A lysine in a short, glycine-flanked loop is the most distinctive residue of this site on KhpA, an RNA-binding protein from Bacteria candidate phyla. The binder is a nanobody, and both chains are numbered sequentially rather than by an antibody scheme.

Target sequence: MKSFLEHLIKQLVNNPDEVVIDELREESGNFLYTITVSPQDMGIVIGKDGNTINSIRNLAKAKAIKDNVRIGIQLNEVYDNN

Starting nanobody: QVQLAESGGGLVQAGGSLRLSCAASGRTESILYMGWFRQAPGKERDFVAGIISSDGSTYYADSVKGRFTITRDNYKNTLYLQMDSLKPEDTAVYYCKGIYSDRRGNLLTNVWGQGTLVTVSS

Predicted complex (target, then binder):
């Protein structure tokens, strides 16, 4: 899952070297994936209408079903201080 | 956890202007995206304009480019839509959308306001 998200996000963004995927195994047995991208790439990941991030989650959920795991997807908060 | 409240809708003549407001309250520090959508009777909810919190980037639907302006007041946590050169085709219920991250819930959450009606008469 982690490498799948890395590959997918790195192909979308302008700053692939700033992409970090953090994996956390929760006590429930679910996995949480936290996506970090540059502040300038957040618009690419979220999408103009907020639907690109939903499409990313849907692809990850489809892979999770195939792999018989449960996952959550989160974007890390990264801001330009202006 | 985040609540959105729209205001500023009303009746306006074609060619006129309105300014919509969307006040965000609650845990507003985790808002990643805010946007305006609209729904005309019998139609799907369509994207109008959006703003990304991380760098302030703005996006517009082609039908409103050059006429509508999205802005955000980060101090008041309020989203604005300045609507100029209004047309009867702009008649719709306008909705504010937010996307926020609840770190305690480890979830991305979409939130909607209840909408404000804009009627543009010919």
């Amino acid at each position: 899952m982690k490498s799948f998200l890395e590959h997918l996000i790195k192909q979308l963004v302008n700053n692939p070297d700033e992409v970090v995927i953090d994996e956390l195994r929760e006590e429930s047995g679910n996995f949480l994936y936290t996506i970090t991208v540059s502040p300038q790439d957040m618009g690419i990941v979220i999408g103009k209408d907020g639907n690109t991030i939903n499409s990313i989650r849907n692809l990850a959920k489809a892979k999770a079903i195939k792999d018989n795991v449960r996952i959550g997807i989160q974007l890390n908060e990264v801001y330009d201080n202006n | 956890q985040v609540q959105l409240a729209e205001s500023g809708g009303g009746l306006v003549q074609a060619g006129g202007s309105l300014r919509l407001s969307c006040a965000a309250s609650g845990r507003t520090e985790s808002i990643l995206y805010m946007g305006w959508f609209r729904q005309a009777p019998g139609k799907e909810r369509d994207f109008v304009a959006g703003i990304i919190s991380s760098d302030g980037s703005t996006y517009y639907a082609d039908s409103v480019k050059g006429r509508f302006t999205i802005t955000r007041d980060n101090y008041k946590n309020t989203l604005y839509l300045q609507m100029d050169s209004l047309k009867p085709e702009d008649t719709a219920v306008y909705y504010c959308k937010g996307i926020y991250s609840d770190r305690r819930g480890n979830l991305l959450t979409n939130v909607w306001g209840q909408g404000t009606l804009v009627t543009v008469s010919s």

All structures and outcomes here come from computational prediction, and none from an assay. Each mutant is made from, and compared with, the best design so far, called the incumbent.

In the starting model, the target's loop residues Lys48 and Asp49 lie against the binder's Tyr33 and Phe47, with binder Phe37, Tyr59 and Lys97 close around them. CDR2 covers the target's Pro39, Met42, Gly43 and Ile46. CDR1 meets target Leu75, Glu77 and Tyr79, while Leu108 of CDR3 rests on target Ile53, Arg57 and Ile73.

Leu107→Tyr, in CDR3, is predicted to stabilize the complex. The leucine only grazes the target's Gln74, whereas the tyrosine lies against target Leu32 and Gly72 and hydrogen-bonds to Glu26. A flat ring with a polar tip seems well suited to a strand surface that has a carboxylate beside its nonpolar patch. This mutant becomes the incumbent.

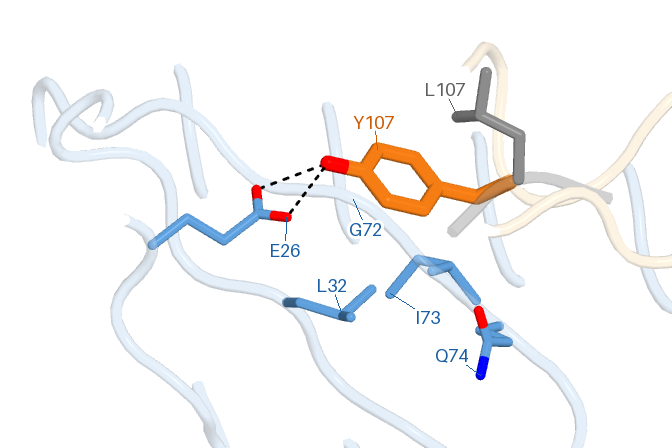
Leu107→Tyr near target Glu26, Leu32 and Gly72, with the old side chain in gray, the new one in orange and target residues in blue. Dashes in these pictures mark polar contacts in a single prediction; the text goes by what most predictions agree on, which may be fewer bonds.

Tyr33→Leu, Ile52→Leu, Ser101→Asn and Asn110→Arg together are predicted to destabilize the complex greatly, and are discarded. No reliable binding arrangement emerges. In the incumbent, Tyr33 grips the target's lysine loop, Ile52 covers target Met42, Gly43 and Ile46, Ser101 skims target Gln74 and Leu75, and Asn110 hydrogen-bonds to target Asn54. Any of the replacements could be responsible.

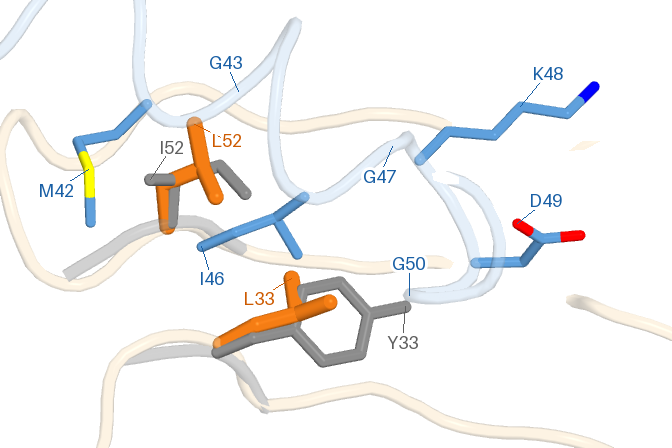
Tyr33→Leu and Ile52→Leu, superimposed on the incumbent's pose, near target Met42, Ile46, Lys48 and Asp49.

With Ser101→Asn alone, in CDR3, the nanobody is predicted to bind far worse, so the serine stays. The model again finds no dependable placement. This replacement could by itself account for the preceding result, although serine's faint contact with target Gln74 and Leu75 does not explain so large an effect.

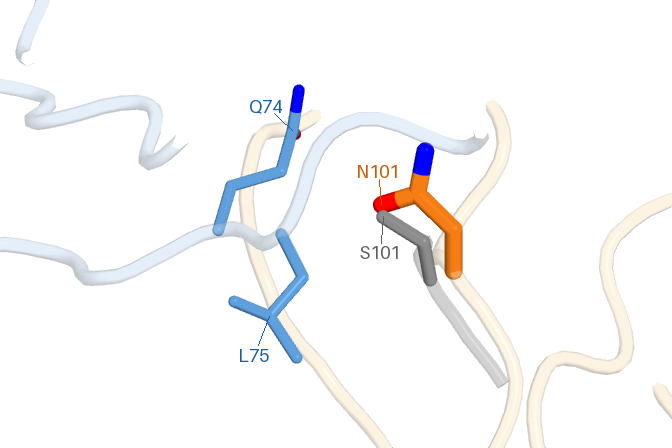
Ser101→Asn, superimposed on the incumbent's pose, beside target Gln74 and Leu75.

Pairing Arg103→His with Leu108→Asp in CDR3 is predicted to destabilize the complex severely, and neither is kept. The mutant cannot be placed with confidence. Arg103 only brushes the target's Gln74, but Leu108 sits against target Ile53 and Leu75. Forcing a carboxylate into that hydrophobic setting is the likelier cause, though the pair is not separated.

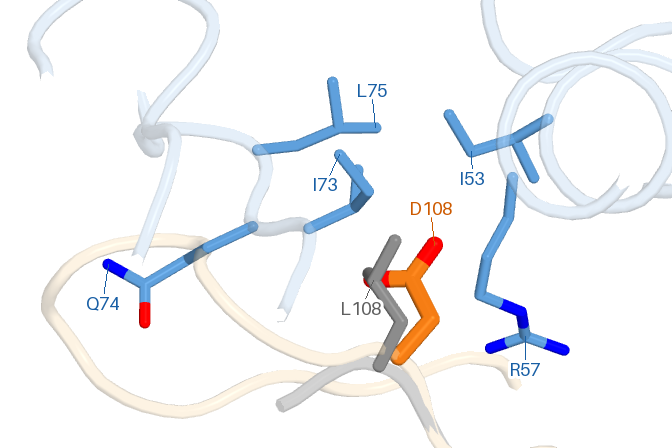
Leu108→Asp, superimposed on the incumbent's pose, among target Ile53, Arg57, Ile73 and Leu75.

The CDR1 replacement Glu29→Ser gives a mutant that is predicted to bind better, and it is carried forward. The glutamate makes only glancing contact with target Glu77 and Tyr79. With serine, the backbone at this position hydrogen-bonds to Tyr79, and farther off, binder Leu108 gains a backbone hydrogen bond with target Ile73. Removing a negative charge near the target's acidic tail may help the chains settle together.

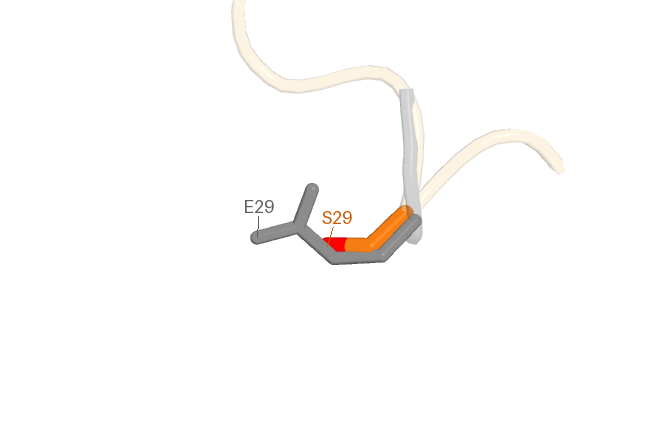
Close-up of Glu29→Ser, with no target residue near enough to be drawn.

A mutant combining Ile31→Leu, Ser54→Lys, Gly105→Asp and Asn110→Trp is predicted to bind much worse and is set aside. In CDR2, Ser54 fits against target Pro39 and Met42, hydrogen-bonding to the backbones of Pro39 and Asp80; lysine retains only the Met42 contact. Tryptophan exchanges a hydrogen bond to target Asn54 for packing on Ile53, Asn54 and Arg57, while the new residues at 31 and 105 make no lasting contact. CDR1 also loses backbone hydrogen bonds to target Glu77 and Tyr79. Crowding at position 54 is one plausible contributor.

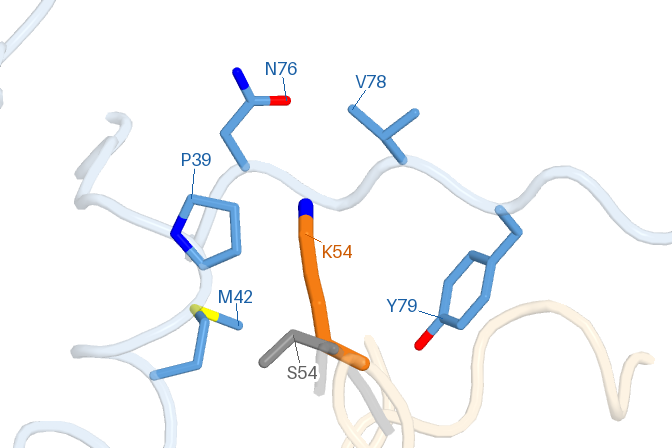
Ser54→Lys near target Pro39, Met42, Val78 and Tyr79.

Ser101→Asn returns alongside Asn110→Asp, and the pair is predicted to stabilize the complex. Asn101 now hydrogen-bonds to the target's Glu77 and to the backbone of Leu75. Asp110 trades the hydrogen bond with target Asn54 for a salt bridge with Arg57, and binder Leu108 gains packing on target Arg57 and Ile73. The same Asn101 fared very poorly before, so its effect appears to depend on context, which now includes both Asp110 and Ser29. Both replacements enter the incumbent.

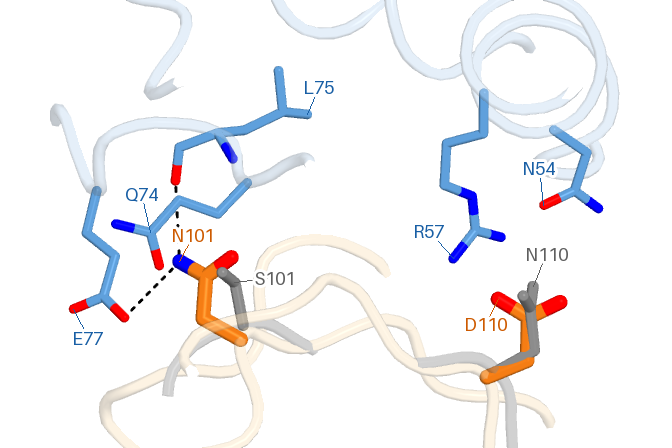
Ser101→Asn and Asn110→Asp with target Asn54, Arg57, Leu75 and Glu77.

Tyr33→His, in CDR1, is predicted to destabilize the complex sharply, and the tyrosine is retained. Histidine preserves the hydrogen bond to the backbone of target Lys48 and the contacts with Ile46 and Asp49, but it no longer lies against Lys48. The hydrogen bond alone therefore seems insufficient, and the larger ring probably matters for covering the loop.

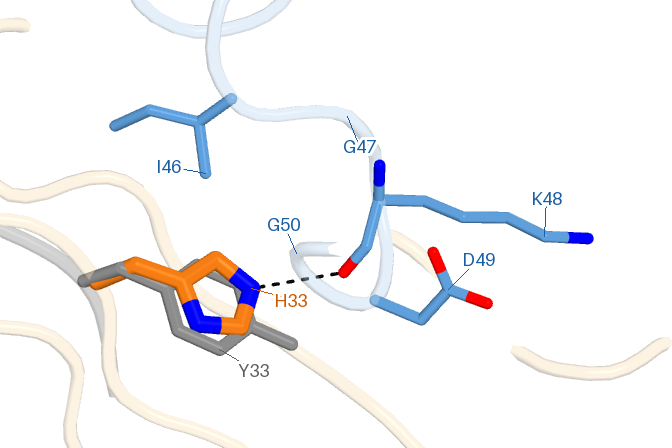
Tyr33→His against target Ile46, Lys48 and Asp49.

After Ser54→Tyr, the nanobody is predicted to bind far worse, and the replacement is dropped. The ring reaches target Pro39 and Val78 but gives up the Met42 contact and serine's hydrogen bonds to Pro39 and Asp80. Its binder neighbors Ile52 and Asp55 lose their packing on Met42 and Pro39, respectively. This suggests a space too tight for a bulky residue, as the lysine mutant also hinted.

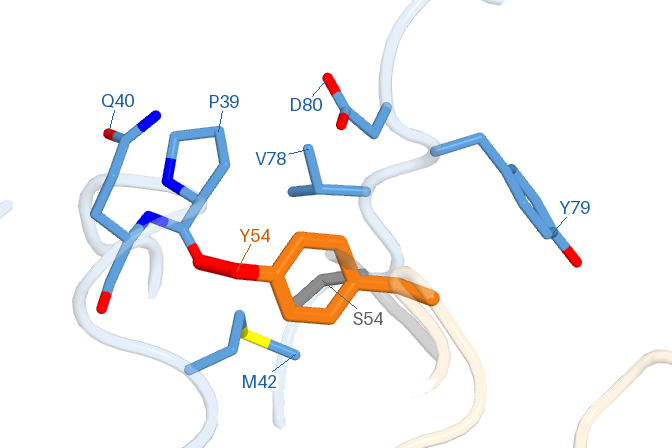
Ser54→Tyr among target Pro39, Met42, Val78 and Asp80.

Ser57→Arg, in CDR2, leaves predicted binding essentially unchanged and is not adopted. The serine has no persistent partner, and the arginine just reaches the target's Gln40, as expected of a peripheral position. The salt bridge between binder Asp110 and target Arg57 disappears without evident cost, so it may not be essential.

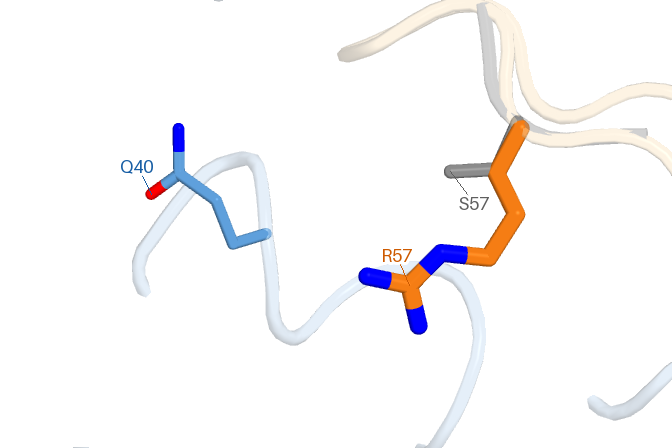
Ser57→Arg near target Gln40.

Gly50→Ser, Ser54→Ile, Tyr59→Arg and Thr109→Glu are jointly predicted to destabilize the complex by a wide margin, leaving the incumbent in place. Ser50 adds a hydrogen bond to the backbone of target Lys48, Arg59 contacts that lysine as the tyrosine did, and Glu109 finds no stable partner. Ile54 touches target Pro39, Met42 and Tyr79 but lacks serine's hydrogen bonds, and binder Ile52 loses contact with target Ile46. Bulk at 54 is again suspect, although placing arginine beside a lysine could also be costly.

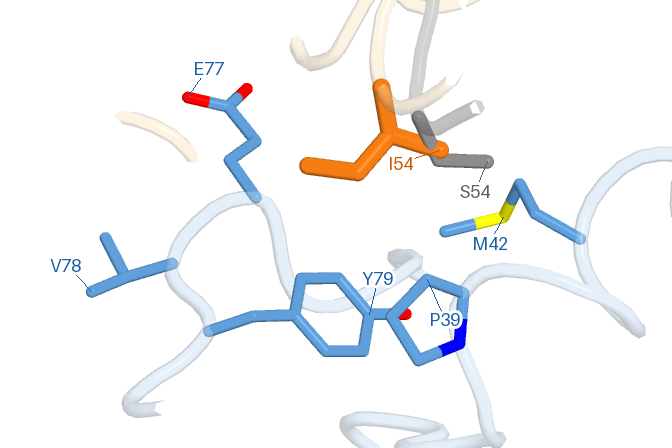
Ser54→Ile near target Pro39, Met42 and Tyr79.

The mutant carrying Leu32→Trp, Asn101→Ser, Gly105→Leu and Leu108→Tyr is predicted to bind much worse and goes no further. Tyr108 hydrogen-bonds to target Ile53, Asn54 and Arg57, but abandons leucine's contacts with the Ile73–Leu75 strand, including the backbone bond to Ile73. Ser101 bonds to target Gln74 instead of Leu75 and Glu77, Trp32 shifts from Glu77 toward Gln74, and Leu105 has no sustained contact. Binder Tyr107 also loses its hydrogen bonds to target Glu26 and Asn30. The new polar contacts apparently cannot make up for a disturbed fit along the strand.

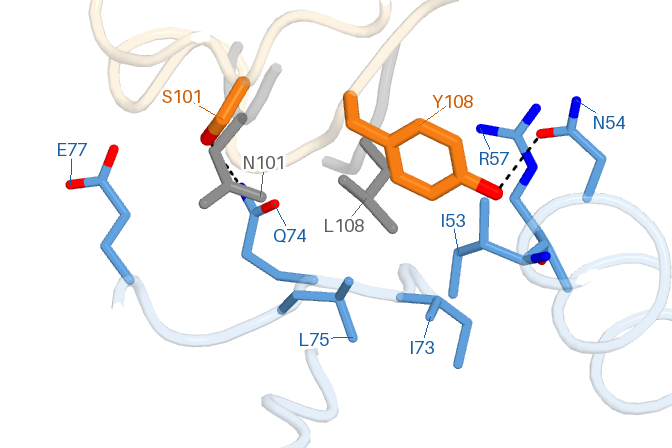
Leu108→Tyr and Asn101→Ser with target Ile53, Arg57, Ile73, Gln74 and Leu75.

For Ser54→Ala, the predicted stability of the complex is about the same, and the incumbent stands. Alanine cannot make serine's hydrogen bond to target Pro39, yet it keeps the packing on Pro39 and Met42 and the backbone bond with Asp80. Lysine, tyrosine and isoleucine all lose that backbone bond, so small size seems to matter more here than the hydroxyl.

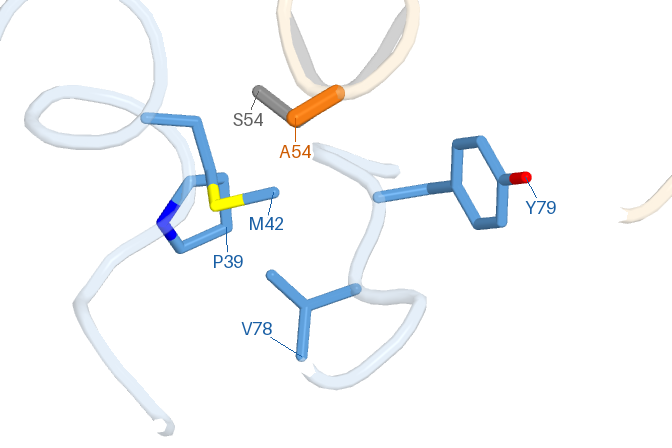
Ser54→Ala beside target Pro39, Met42 and Val78.

Next door, Ser53→Thr is predicted to destabilize the complex and is not kept. Both residues only skim the target's Tyr79, and the visible difference is distant, where binder Leu108 loses its packing on target Ile73. The local contacts offer no explanation.

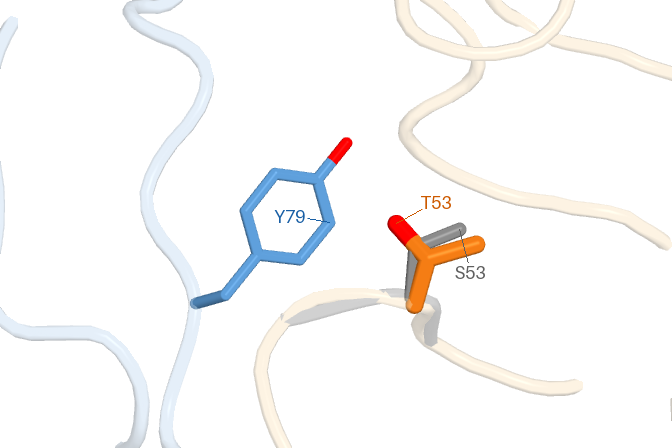
Ser53→Thr near target Tyr79.

With Ser30→Phe, Ser54→Ala, Gly105→Thr and Asn106→Met, the nanobody is predicted to bind better, and the whole set passes into the incumbent. In CDR1, Phe30 lies against target Glu77 and Tyr79, where serine only grazed Glu77. Ala54 adds contact with target Val78, Met106 takes over asparagine's place on target Leu32, and Thr105 remains marginal, near target Glu26. Hydrogen bonds from binder Ser29 to Tyr79 and from binder Asn101 to Glu77 are lost. Since Ala54 was neutral alone, added nonpolar packing by Phe30 or Met106 is a reasonable explanation, but neither is isolated.

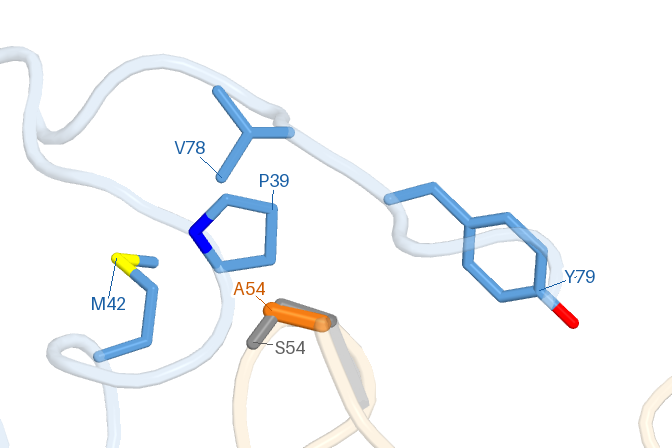
Ser54→Ala with target Pro39, Met42, Val78 and Tyr79.

Phe30→Ser, Asn101→Ile, Tyr107→Thr and Leu108→Ile in combination are predicted to destabilize the complex greatly, and are rejected. The model yields no trustworthy arrangement. The replacements remove the ring on target Tyr79, the amide that bonds to target Leu75 and the ring that spans target Glu26, Leu32 and Gly72. They also put three β-branched residues into CDR3, which may alter its shape.

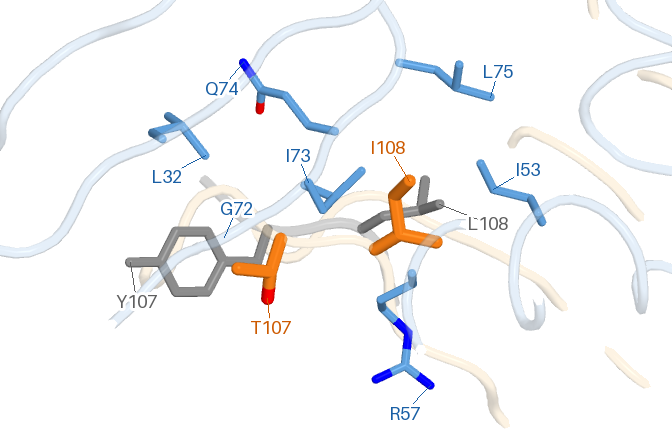
Leu108→Ile and Tyr107→Thr near target Leu32, Ile53, Gly72 and Ile73.

A mutant with Phe30→Leu, Tyr107→Gln, Leu108→Ile and Asp110→Gly is predicted to bind far worse, so the incumbent remains. Its position on the target is likewise uncertain. Gone are the aromatic rings at 30 and 107 and the side chain at 110 that hydrogen-bonds to target Asn54. Loss of Tyr107 and introduction of Ile108 are shared with the preceding mutant, making them suspects without proving either responsible.

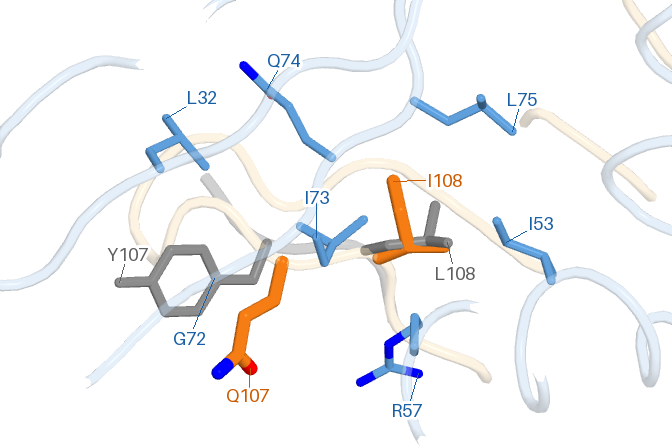
Tyr107→Gln and Leu108→Ile, superimposed on the incumbent's pose, near target Leu32, Ile53, Gly72 and Ile73.

Asp55→Thr with Leu108→Tyr is predicted to destabilize the complex strongly, and neither is retained. Thr55, in CDR2, contacts target Met42 rather than Pro39. Tyr108 lies along target Arg57 and Ile73–Leu75 and hydrogen-bonds to the strand's backbone, but loses leucine's packing on Ile53 and its backbone bond with Ile73. Binder Phe30 leaves target Glu77 and Tyr79, and Ala54 leaves Pro39. The larger ring may shift the whole nanobody, although Thr55 could contribute.

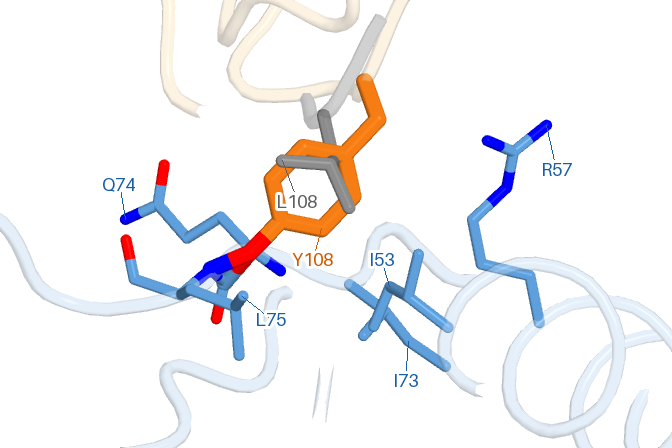
Leu108→Tyr among target Ile53, Arg57, Ile73, Gln74 and Leu75.

The best design overall carries Glu29→Ser, Ser30→Phe, Ser54→Ala, Ser101→Asn, Gly105→Thr, Asn106→Met, Leu107→Tyr and Asn110→Asp. It is predicted to bind far better than the starting nanobody, with a confidently modelled interface.

Final nanobody: QVQLAESGGGLVQAGGSLRLSCAASGRTSFILYMGWFRQAPGKERDFVAGIISADGSTYYADSVKGRFTITRDNYKNTLYLQMDSLKPEDTAVYYCKGIYNDRRTMYLTDVWGQGTLVTVSS

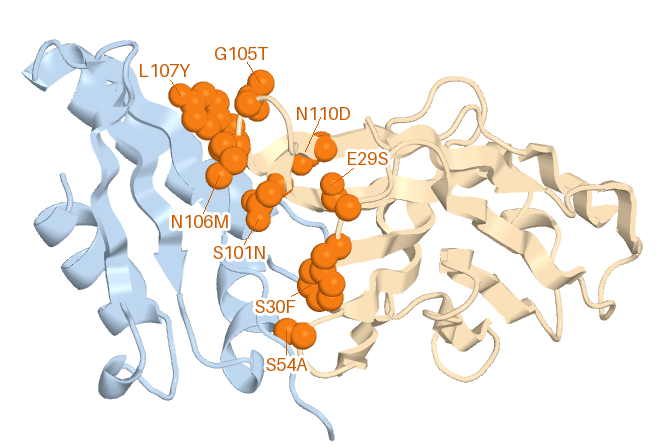
The final complex, with the target in pale blue, the binder in pale orange and side chains that differ from the start as orange spheres.

For this target, the predictions favor a binder that encloses the Lys48–Asp49 loop with aromatic residues, notably tyrosine at 33, and fits closely against Pro39 and Met42 with a small serine or alanine at 54, flanked by Ile52 and Ser53. Along the target's strands, they favor tyrosine at 107 over Glu26, Leu32 and Gly72, and leucine at 108 against Ile53 and Leu75, with its backbone paired to Ile73. Near the acidic tail, serine is preferred to glutamate at 29. Phenylalanine at 30 and methionine at 106 are supported only as part of a group, as are asparagine at 101, facing the target's Leu75 backbone, and aspartate at 110, near target Asn54 and Arg57.

The predictions argue against a smaller ring at 33, bulk at 54, threonine at 53 and asparagine at 101 without its supporting context. Less directly, since these replacements never appear alone, they disfavor giving up the ring at 107 or putting a charged, aromatic or β-branched residue at 108. Additional hydrogen bonds do not appear to repay the loss of close packing and backbone pairing.